Q: How does a small helical binder grip a surface where greasy leucines and isoleucines lie among arginines, lysines and acidic residues? The target is a type II toxin-antitoxin system ParD family antitoxin from an unclassified Rhizobium.

Target sequence: MKVSIEKQWEDFVEKLVARGRYRSPEEVVTTGLSLVAQREARLKKLRDIIDASIATGGDVSDDELGAALAARIAGLKTQR

Starting binder: SEEEEVEVFREKFYRKNKRALKKGGPELAEKIQEIFDMLHEIFEENPDYRPDDPSKYSNIFKNAALEFLEQ

The two are predicted to dock like this:
Amino acid sequence: MKVSIEKQWEDFVEKLVARGRYRSPEEVVTTGLSLVAQREARLKKLRDIIDASIATGGDVSDDELGAALAARIAGLKTQR
Amino acid sequence: SEEEEVEVFREKFYRKNKRALKKGGPELAEKIQEIFDMLHEIFEENPDYRPDDPSKYSNIFKNAALEFLEQ
């Protein structure tokens, strides 16, 4: 498969490599594809959650949501 | 409308949890925004998937939050 990339993106990739952030244009592209794949996986998981919620009603209380928020915040503070 | 009700829920969530979101900093705020963005994308892609009342949308969001915040 062959993909055409606009000049603005070619210049962007070249700039990142020139700054030393990435070792090569290939590394920039591969990292970008990895990020896309991660996002697609999260979207798939979310679709599964929607399906399950429709099927069973998905009873999450406001208290459970609040606890999840609080737990995440506590985890962040212990990770100084 | 269904889209308007989703936006009302989103605004209410941010207002109600403003302190928690500040305490969690940019990392928590980014995770929450990502859930809303993904839901928007899914419902734009397939409008029939869109819940027809606020309680259904609320339940979907809460289930997603439990899954994605506890990683």

A: It must cover the hydrocarbon while leaving the charges near water or suitable partners. All structures and binding effects here are computed predictions, not experimental findings.

Q: The first variant mutates the binder with arginine in place of Lys16 (helix 1), phenylalanine in place of Ile35 (helix 2) and glycine in place of Tyr49 (a loop). On the target, Lys16 pairs with Asp62, Ile35 grazes Leu46, and Tyr49 meets Ile50 and hydrogen-bonds to Asp51.

A: The calculation favors it, and it becomes the parent sequence. Arg16 rests on target Asp62 and pairs with Asp63, Phe35 packs against Leu46, and Gly49 only brushes Ile54. Fuller cover of Leu46 may help, though no mutation is isolated.

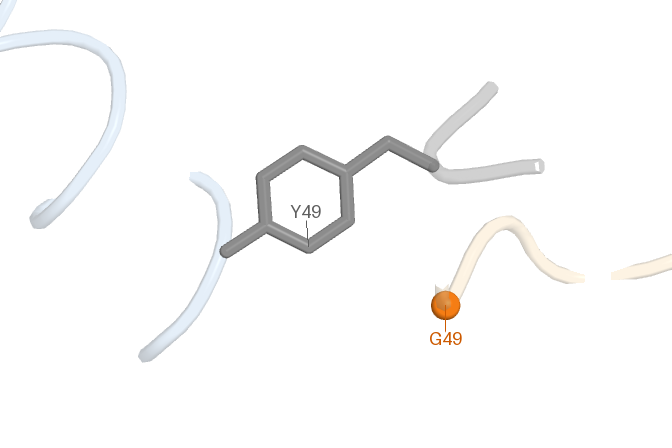
Glycine in place of Tyr49, old binder overlaid on the new pose, with old side chains gray, new ones orange and target residues blue, though none is near enough to draw here. In every panel, a dashed line is a polar contact in that particular model; the description keeps to bonds found in a majority of the models.

Q: What about arginine in place of Lys12 and isoleucine in place of Leu21 (helix 1), with serine in place of Ala64 (helix 3)? The originals respectively pair with target Asp62, contact target Leu69, and skim Leu46, Ile49 and Ile50.

A: The calculation is indifferent, so the parent stays. Arg12 keeps the salt bridge, Ile21 loosens its contact and Ser64 skims the same residues, all modest changes.

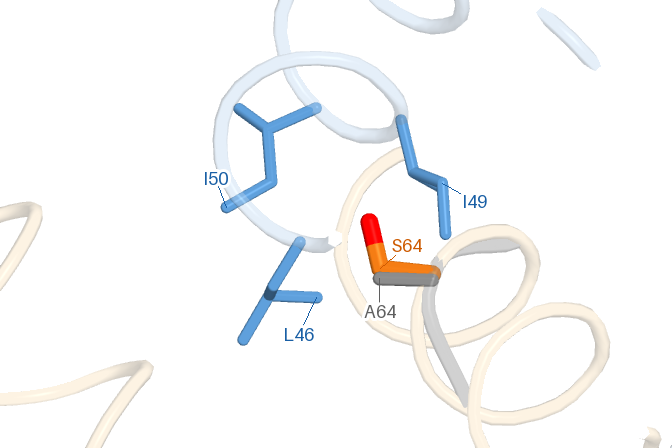
Serine in place of Ala64, with target Leu46, Ile49 and Ile50.

Q: Glycine in place of Glu41, a helix 2 partner of target Arg39, and methionine in place of Leu66, which meets target Val60 from helix 3?

A: This pair is disfavored. Gly41 has no stable contact, and Met66 moves to target Glu64 and Ala68. Losing the salt bridge may cost, as may glycine's flexibility within a helix.

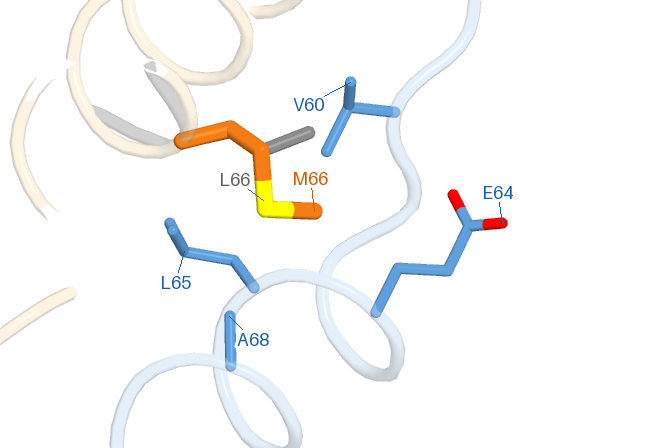
Methionine in place of Leu66, with target Val60, Glu64, Leu65 and Ala68.

Q: Isoleucine in place of Lys23 (helix 1) and phenylalanine in place of Ile32 (helix 2)? The first grazes target Ile73 and Lys77, the second target Leu69.

A: Neither favored nor disfavored, it is set aside. Ile23 remains peripheral. Phe32 reaches target Leu69, but binder Ala20 and Leu21 lose it, perhaps an even trade.

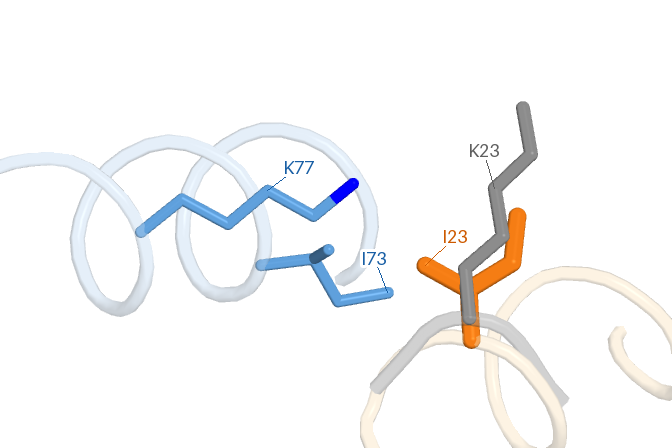
Isoleucine in place of Lys23, with target Ile73 and Lys77.

Q: Tyrosine in place of Asn17, against target Leu69 in helix 1, and lysine in place of Ile60, against target Ile54 in helix 3?

A: The calculation disfavors them. Tyr17 adds target Leu65, Gly66 and a hydrogen bond to Asp62's backbone, but binder Lys12 loses its salt bridge. Lys60 lies on target Ile50 and Ile54, where a charge probably fits poorly.

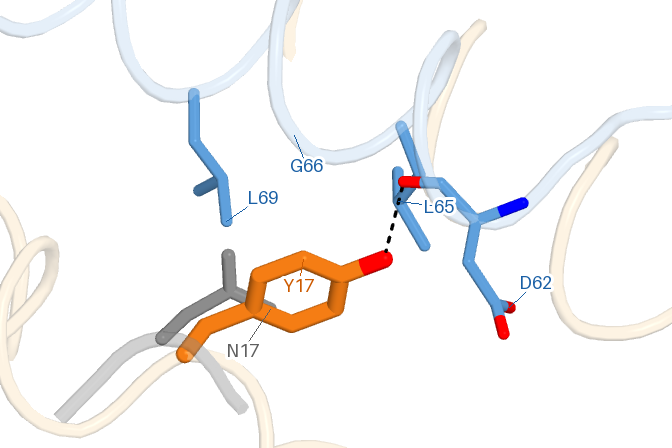
Tyrosine in place of Asn17, with target Asp62, Leu65, Gly66 and Leu69.

Q: Within helix 1, arginine in place of Lys12, leucine in place of Ala20 and isoleucine in place of Leu21? Lys12 pairs with target Asp62; the others touch target Leu69.

A: The prediction is essentially unchanged, as is the parent. Arg12 keeps its partner. Leu20 extends to target Ala70 and Ile73 while Ile21 retreats, possibly cancelling out.

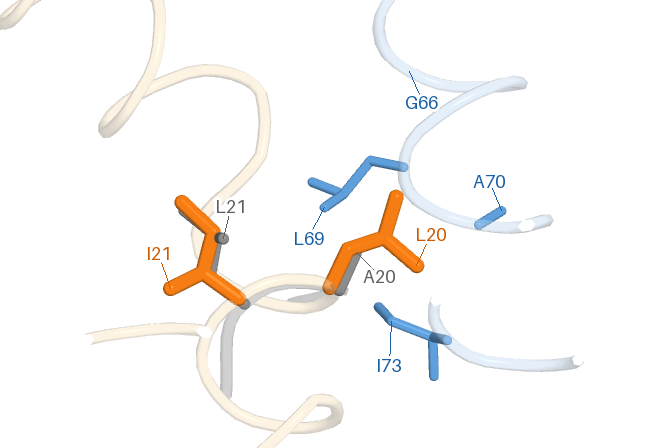
Leucine in place of Ala20 and isoleucine in place of Leu21, with target Gly66, Leu69, Ala70 and Ile73.

Q: Glutamate in place of Phe13 (helix 1) and phenylalanine in place of Lys62 (helix 3)? Both originals touch target Leu65; Lys62 also bonds to Asp62 and Val60's backbone.

A: These are strongly disfavored, and the binder cannot be placed reliably. Plausibly both chemistries are mismatched: a charge faces leucine, and a ring cannot make lysine's polar bonds.

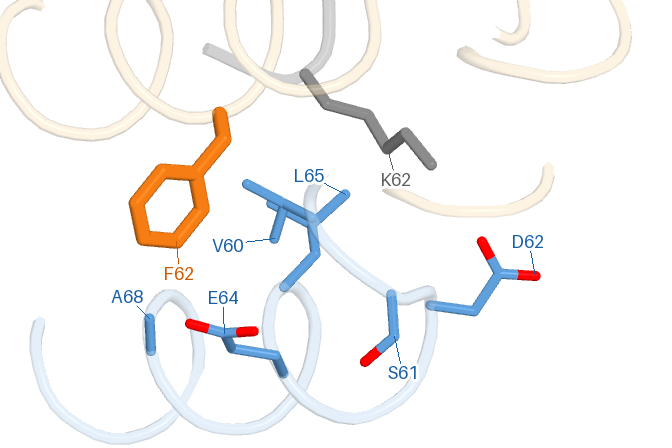
Phenylalanine in place of Lys62, with target Val60, Asp62, Leu65 and neighbors.

Q: Aspartate in place of Phe9 (helix 1), aspartate in place of Glu45 (a loop) and asparagine in place of Leu69 (helix 3)? Their target partners are, in order, Leu65, Arg47, and Ala68, Leu69 and Arg72.

A: The calculation heavily disfavors this, leaving the pose uncertain. Making two greasy contacts polar is a likely cause, though the shorter acid could contribute.

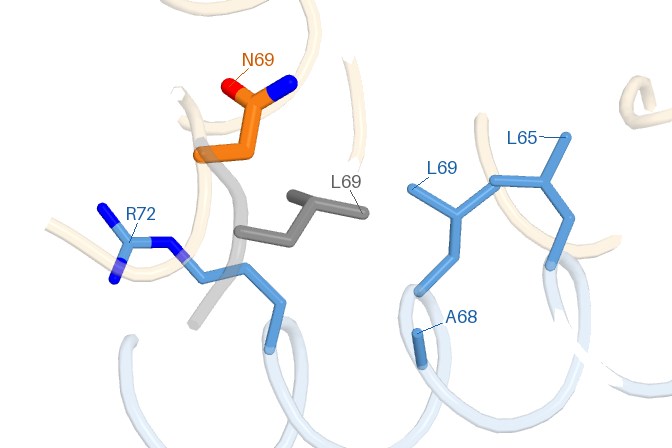
Asparagine in place of binder Leu69, with target Leu65, Ala68, Leu69 and Arg72.

Q: Leucine in place of Met38 and alanine in place of Leu39 (helix 2), plus isoleucine in place of Leu66? On the target, Met38 covers Arg42, Leu43 and Leu46, Leu39 brushes Leu46 and Ile50, and Leu66 meets Val60.

A: It comes out level and is not kept. Leu38 trades target Leu46 for Arg39, Ala39 stays marginal, and Ile66 reaches Glu64, Leu65 and Ala68. Gains may be masking losses.

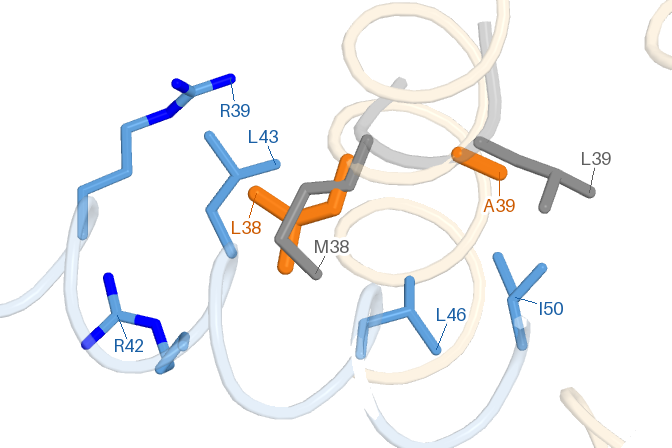
Leucine in place of Met38 and alanine in place of Leu39, with target Arg39, Arg42, Leu43, Leu46 and Ile50.

Q: Valine in place of Phe43, which meets target Ile50 from helix 2, and leucine in place of Ala64, which skims Leu46, Ile49 and Ile50?

A: The variant is sharply disfavored, with no trustworthy pose. Valine may leave a hollow, or leucine may crowd a tight space.

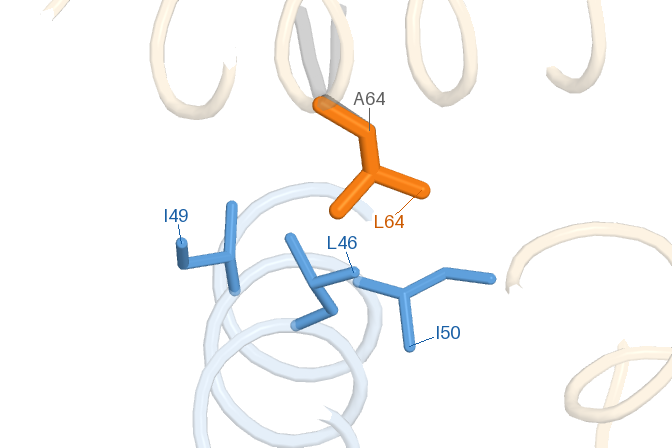
Leucine in place of Ala64, with target Leu46, Ile49 and Ile50.

Q: Isoleucine in place of Leu39, leucine in place of Glu41 and phenylalanine in place of Leu69? In turn, the originals graze target Leu46 and Ile50, pair with Arg39, and engage Ala68, Leu69 and Arg72.

A: Together they are disfavored. Ile39 changes little, Leu41 swaps its salt bridge for target Leu43, and Phe69 retains only target Leu69. A second setback without Glu41 suggests its charge matters.

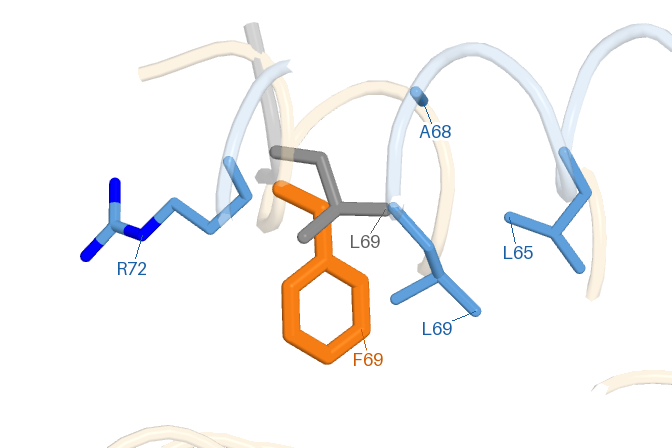
Phenylalanine in place of binder Leu69, with target Leu65, Ala68, Leu69 and Arg72.

Q: Glutamate in place of Lys23, serine in place of Ala64 and isoleucine in place of Leu66? Lys23 grazes target Ile73 and Lys77, Ala64 skims the Ile50 patch, and Leu66 meets Val60.

A: This variant is favored by the calculation and becomes the parent. Glu23 touches target Ile73 and pairs with Lys77, Ser64 stays marginal, and Ile66 covers Glu64, Leu65 and Ala68. The latter two mutations appeared in neutral variants, hinting that the charge reversal helps.

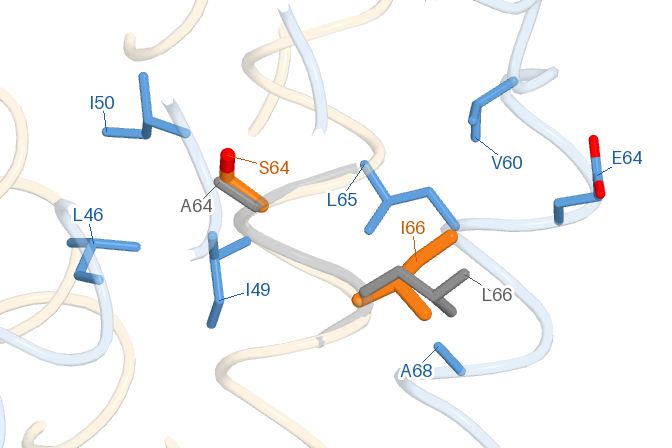
Isoleucine in place of Leu66 and serine in place of Ala64, with target Leu46, Ile50, Glu64, Leu65, Ala68 and neighbors.

Q: Leucine in place of Met38, now on target Arg39, Arg42 and Leu43, and valine in place of Phe68, on target Leu46 from helix 3?

A: The calculation favors the pair, and both carry forward. Leu38 keeps those partners, Val68 only brushes Leu46 and Arg72, and binder Arg16 regains target Asp62 and Asp63. The mutated residues' contacts do not explain the gain.

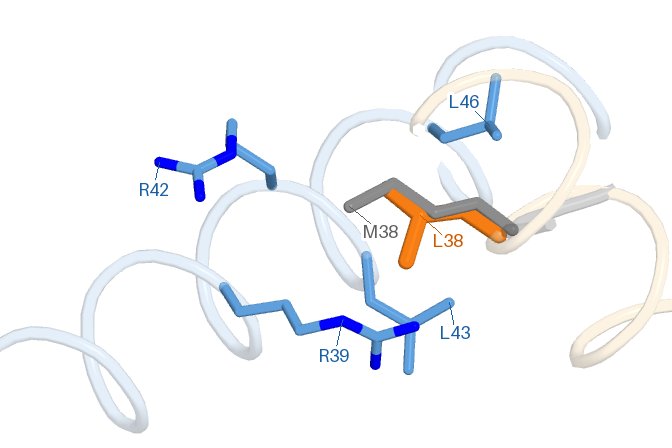
Leucine in place of Met38, with target Arg39, Arg42, Leu43 and Leu46.

Q: Arginine in place of Lys12, with glutamate in place of Lys56 and lysine in place of Glu70 in helix 3? Lys12 pairs with target Asp62, Lys56 has no lasting contact, and Glu70 grazes Arg72.

A: No preference emerges, so the parent stands. Their contacts persist unchanged, and both reversed charges probably face mostly water.

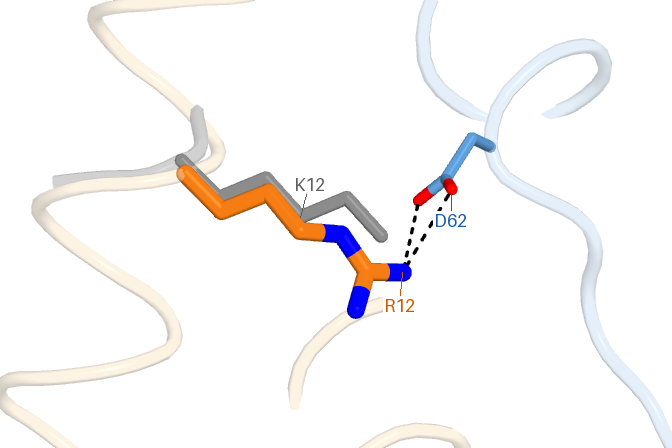
Arginine in place of Lys12, with target Asp62.

Q: Methionine in place of Leu38, isoleucine in place of Lys62 and aspartate in place of Gln71, at the binder's end? On the target, Leu38 covers Arg39, Arg42 and Leu43, Lys62 bonds to Val60 and Asp62, and Gln71 touches Lys45.

A: The set is disfavored. Met38 shifts toward target Arg47 and Ile50, and Asp71 disengages. Ile62 touches Val60, Leu65 and Ala68 but forfeits both polar bonds, a plausible cost.

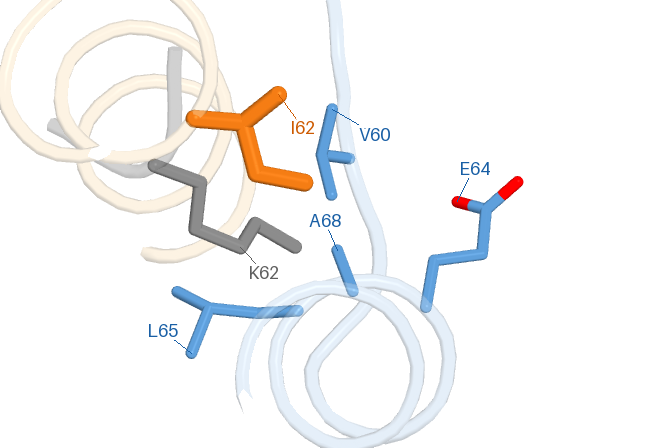
Isoleucine in place of Lys62, old binder overlaid on the new pose, with target Val60, Glu64, Leu65 and Ala68.

Q: Methionine in place of Arg16, beside target Asp62 and Asp63, and proline in place of Glu67, against target Ile49 in helix 3?

A: The calculation disfavors this by a wide margin. The pose shifts, Met16 settles on target Leu65, and Pro67 only grazes Arg72. A lost salt bridge and a proline-distorted helix could each be responsible.

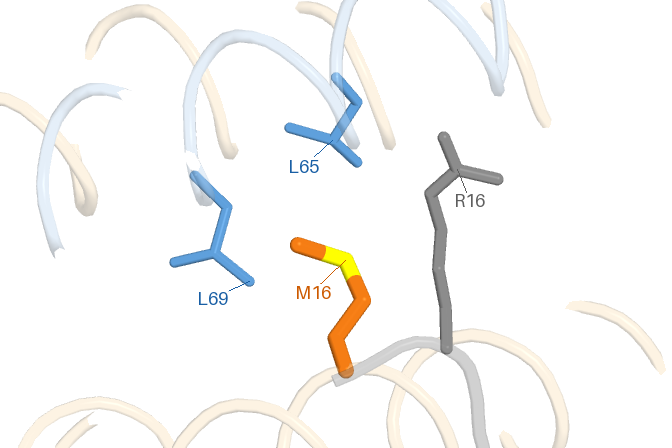
Methionine in place of Arg16, old binder overlaid on the new pose, with target Leu65 and Leu69.

Q: Lysine in place of Glu23, asparagine in place of Leu38 and arginine in place of Gln71? Their target partners are, in order, Lys77, the patch around Leu43, and Lys45.

A: They are strongly disfavored. Lys23 loses the salt bridge, Asn38 retains only target Leu43, and Arg71 approaches Lys45. Repulsion and thinner packing probably combine.

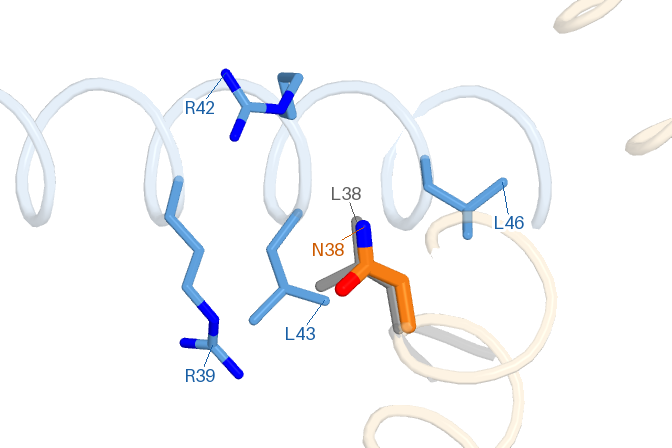
Asparagine in place of Leu38, with target Arg39, Arg42, Leu43 and Leu46.

Q: Arginine in place of Lys12, paired with target Asp62, and alanine in place of Leu39, which brushes target Leu46 and Ile50?

A: This is heavily disfavored, although both mutations appeared in neutral variants. Arg12 keeps its partner and Ala39 still grazes Leu46, but binder Glu23 loses target Lys77. Perhaps Leu39 supports the fold more now that position 68 is smaller.

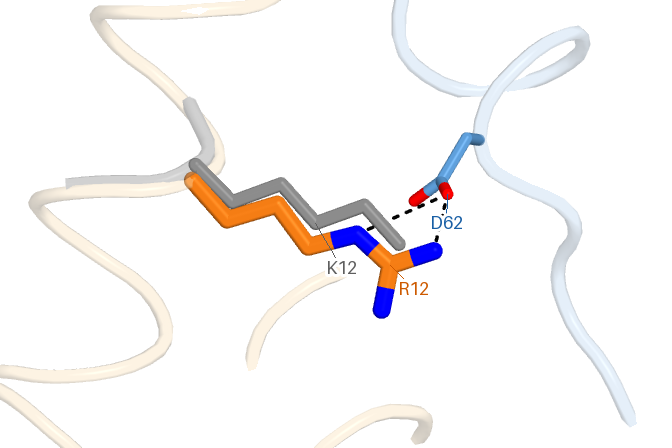
Arginine in place of Lys12, with target Asp62.

Q: Tyrosine in place of Leu21, glutamine in place of Leu39 and valine in place of Glu45? The originals respectively contact target Leu69, brush Leu46 and Ile50, and pair with Arg47.

A: The calculation strongly disfavors them and finds no dependable pose. Crowding, a buried polar group or the missing salt bridge might explain it.

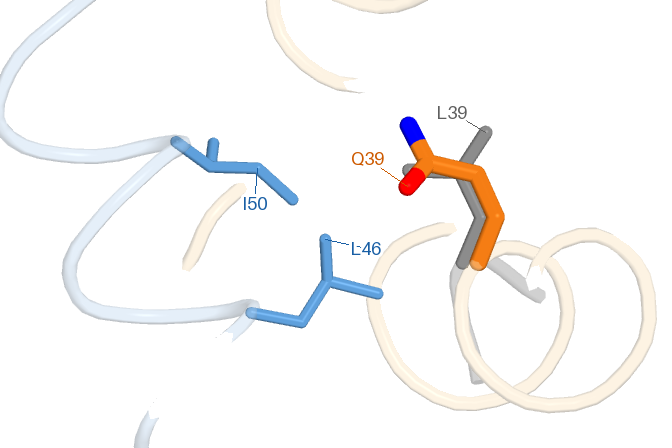
Glutamine in place of Leu39, with target Leu46 and Ile50.

Q: Which design is best overall?

A: The parent that gained Leu38 and Val68, which also carries Arg16, Glu23, Phe35, Gly49, Ser64 and Ile66. It is greatly favored over the start, with a confidently predicted interface.

Final binder: SEEEEVEVFREKFYRRNKRALKEGGPELAEKIQEFFDLLHEIFEENPDGRPDDPSKYSNIFKNSAIEVLEQ

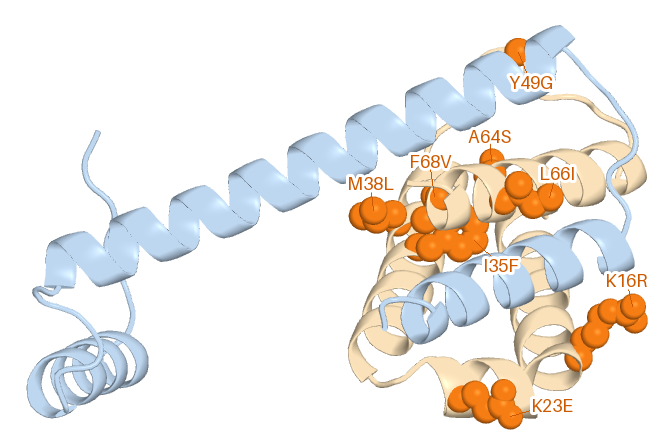
The final complex, target pale blue and binder pale orange, with side chains that differ from the start as orange spheres.

Q: What does this target want from a binder?

A: The predictions favor covering two greasy patches. Binder Phe35, Leu38, Ile42, Phe43 and Ile60 cover target Leu43, Leu46, Ile50 and Ile54. Binder Phe9, Phe13, Leu21, Ile66 and Leu69 cover target Leu65, Ala68 and Leu69.

Around these, they favor complementary charges: binder Glu23, Glu34, Glu41 and Glu45 facing target Lys77, Arg42, Arg39 and Arg47, and binder Lys12, Arg16 and Lys62 facing target Asp62 and Asp63.

Because mutations came in groups, individual effects remain inferences. Still, the predictions favor keeping binder position 64 small and 39 leucine, and avoiding polar replacements on the greasy patches, glycine or proline within helices, and salt bridges traded for hydrocarbon.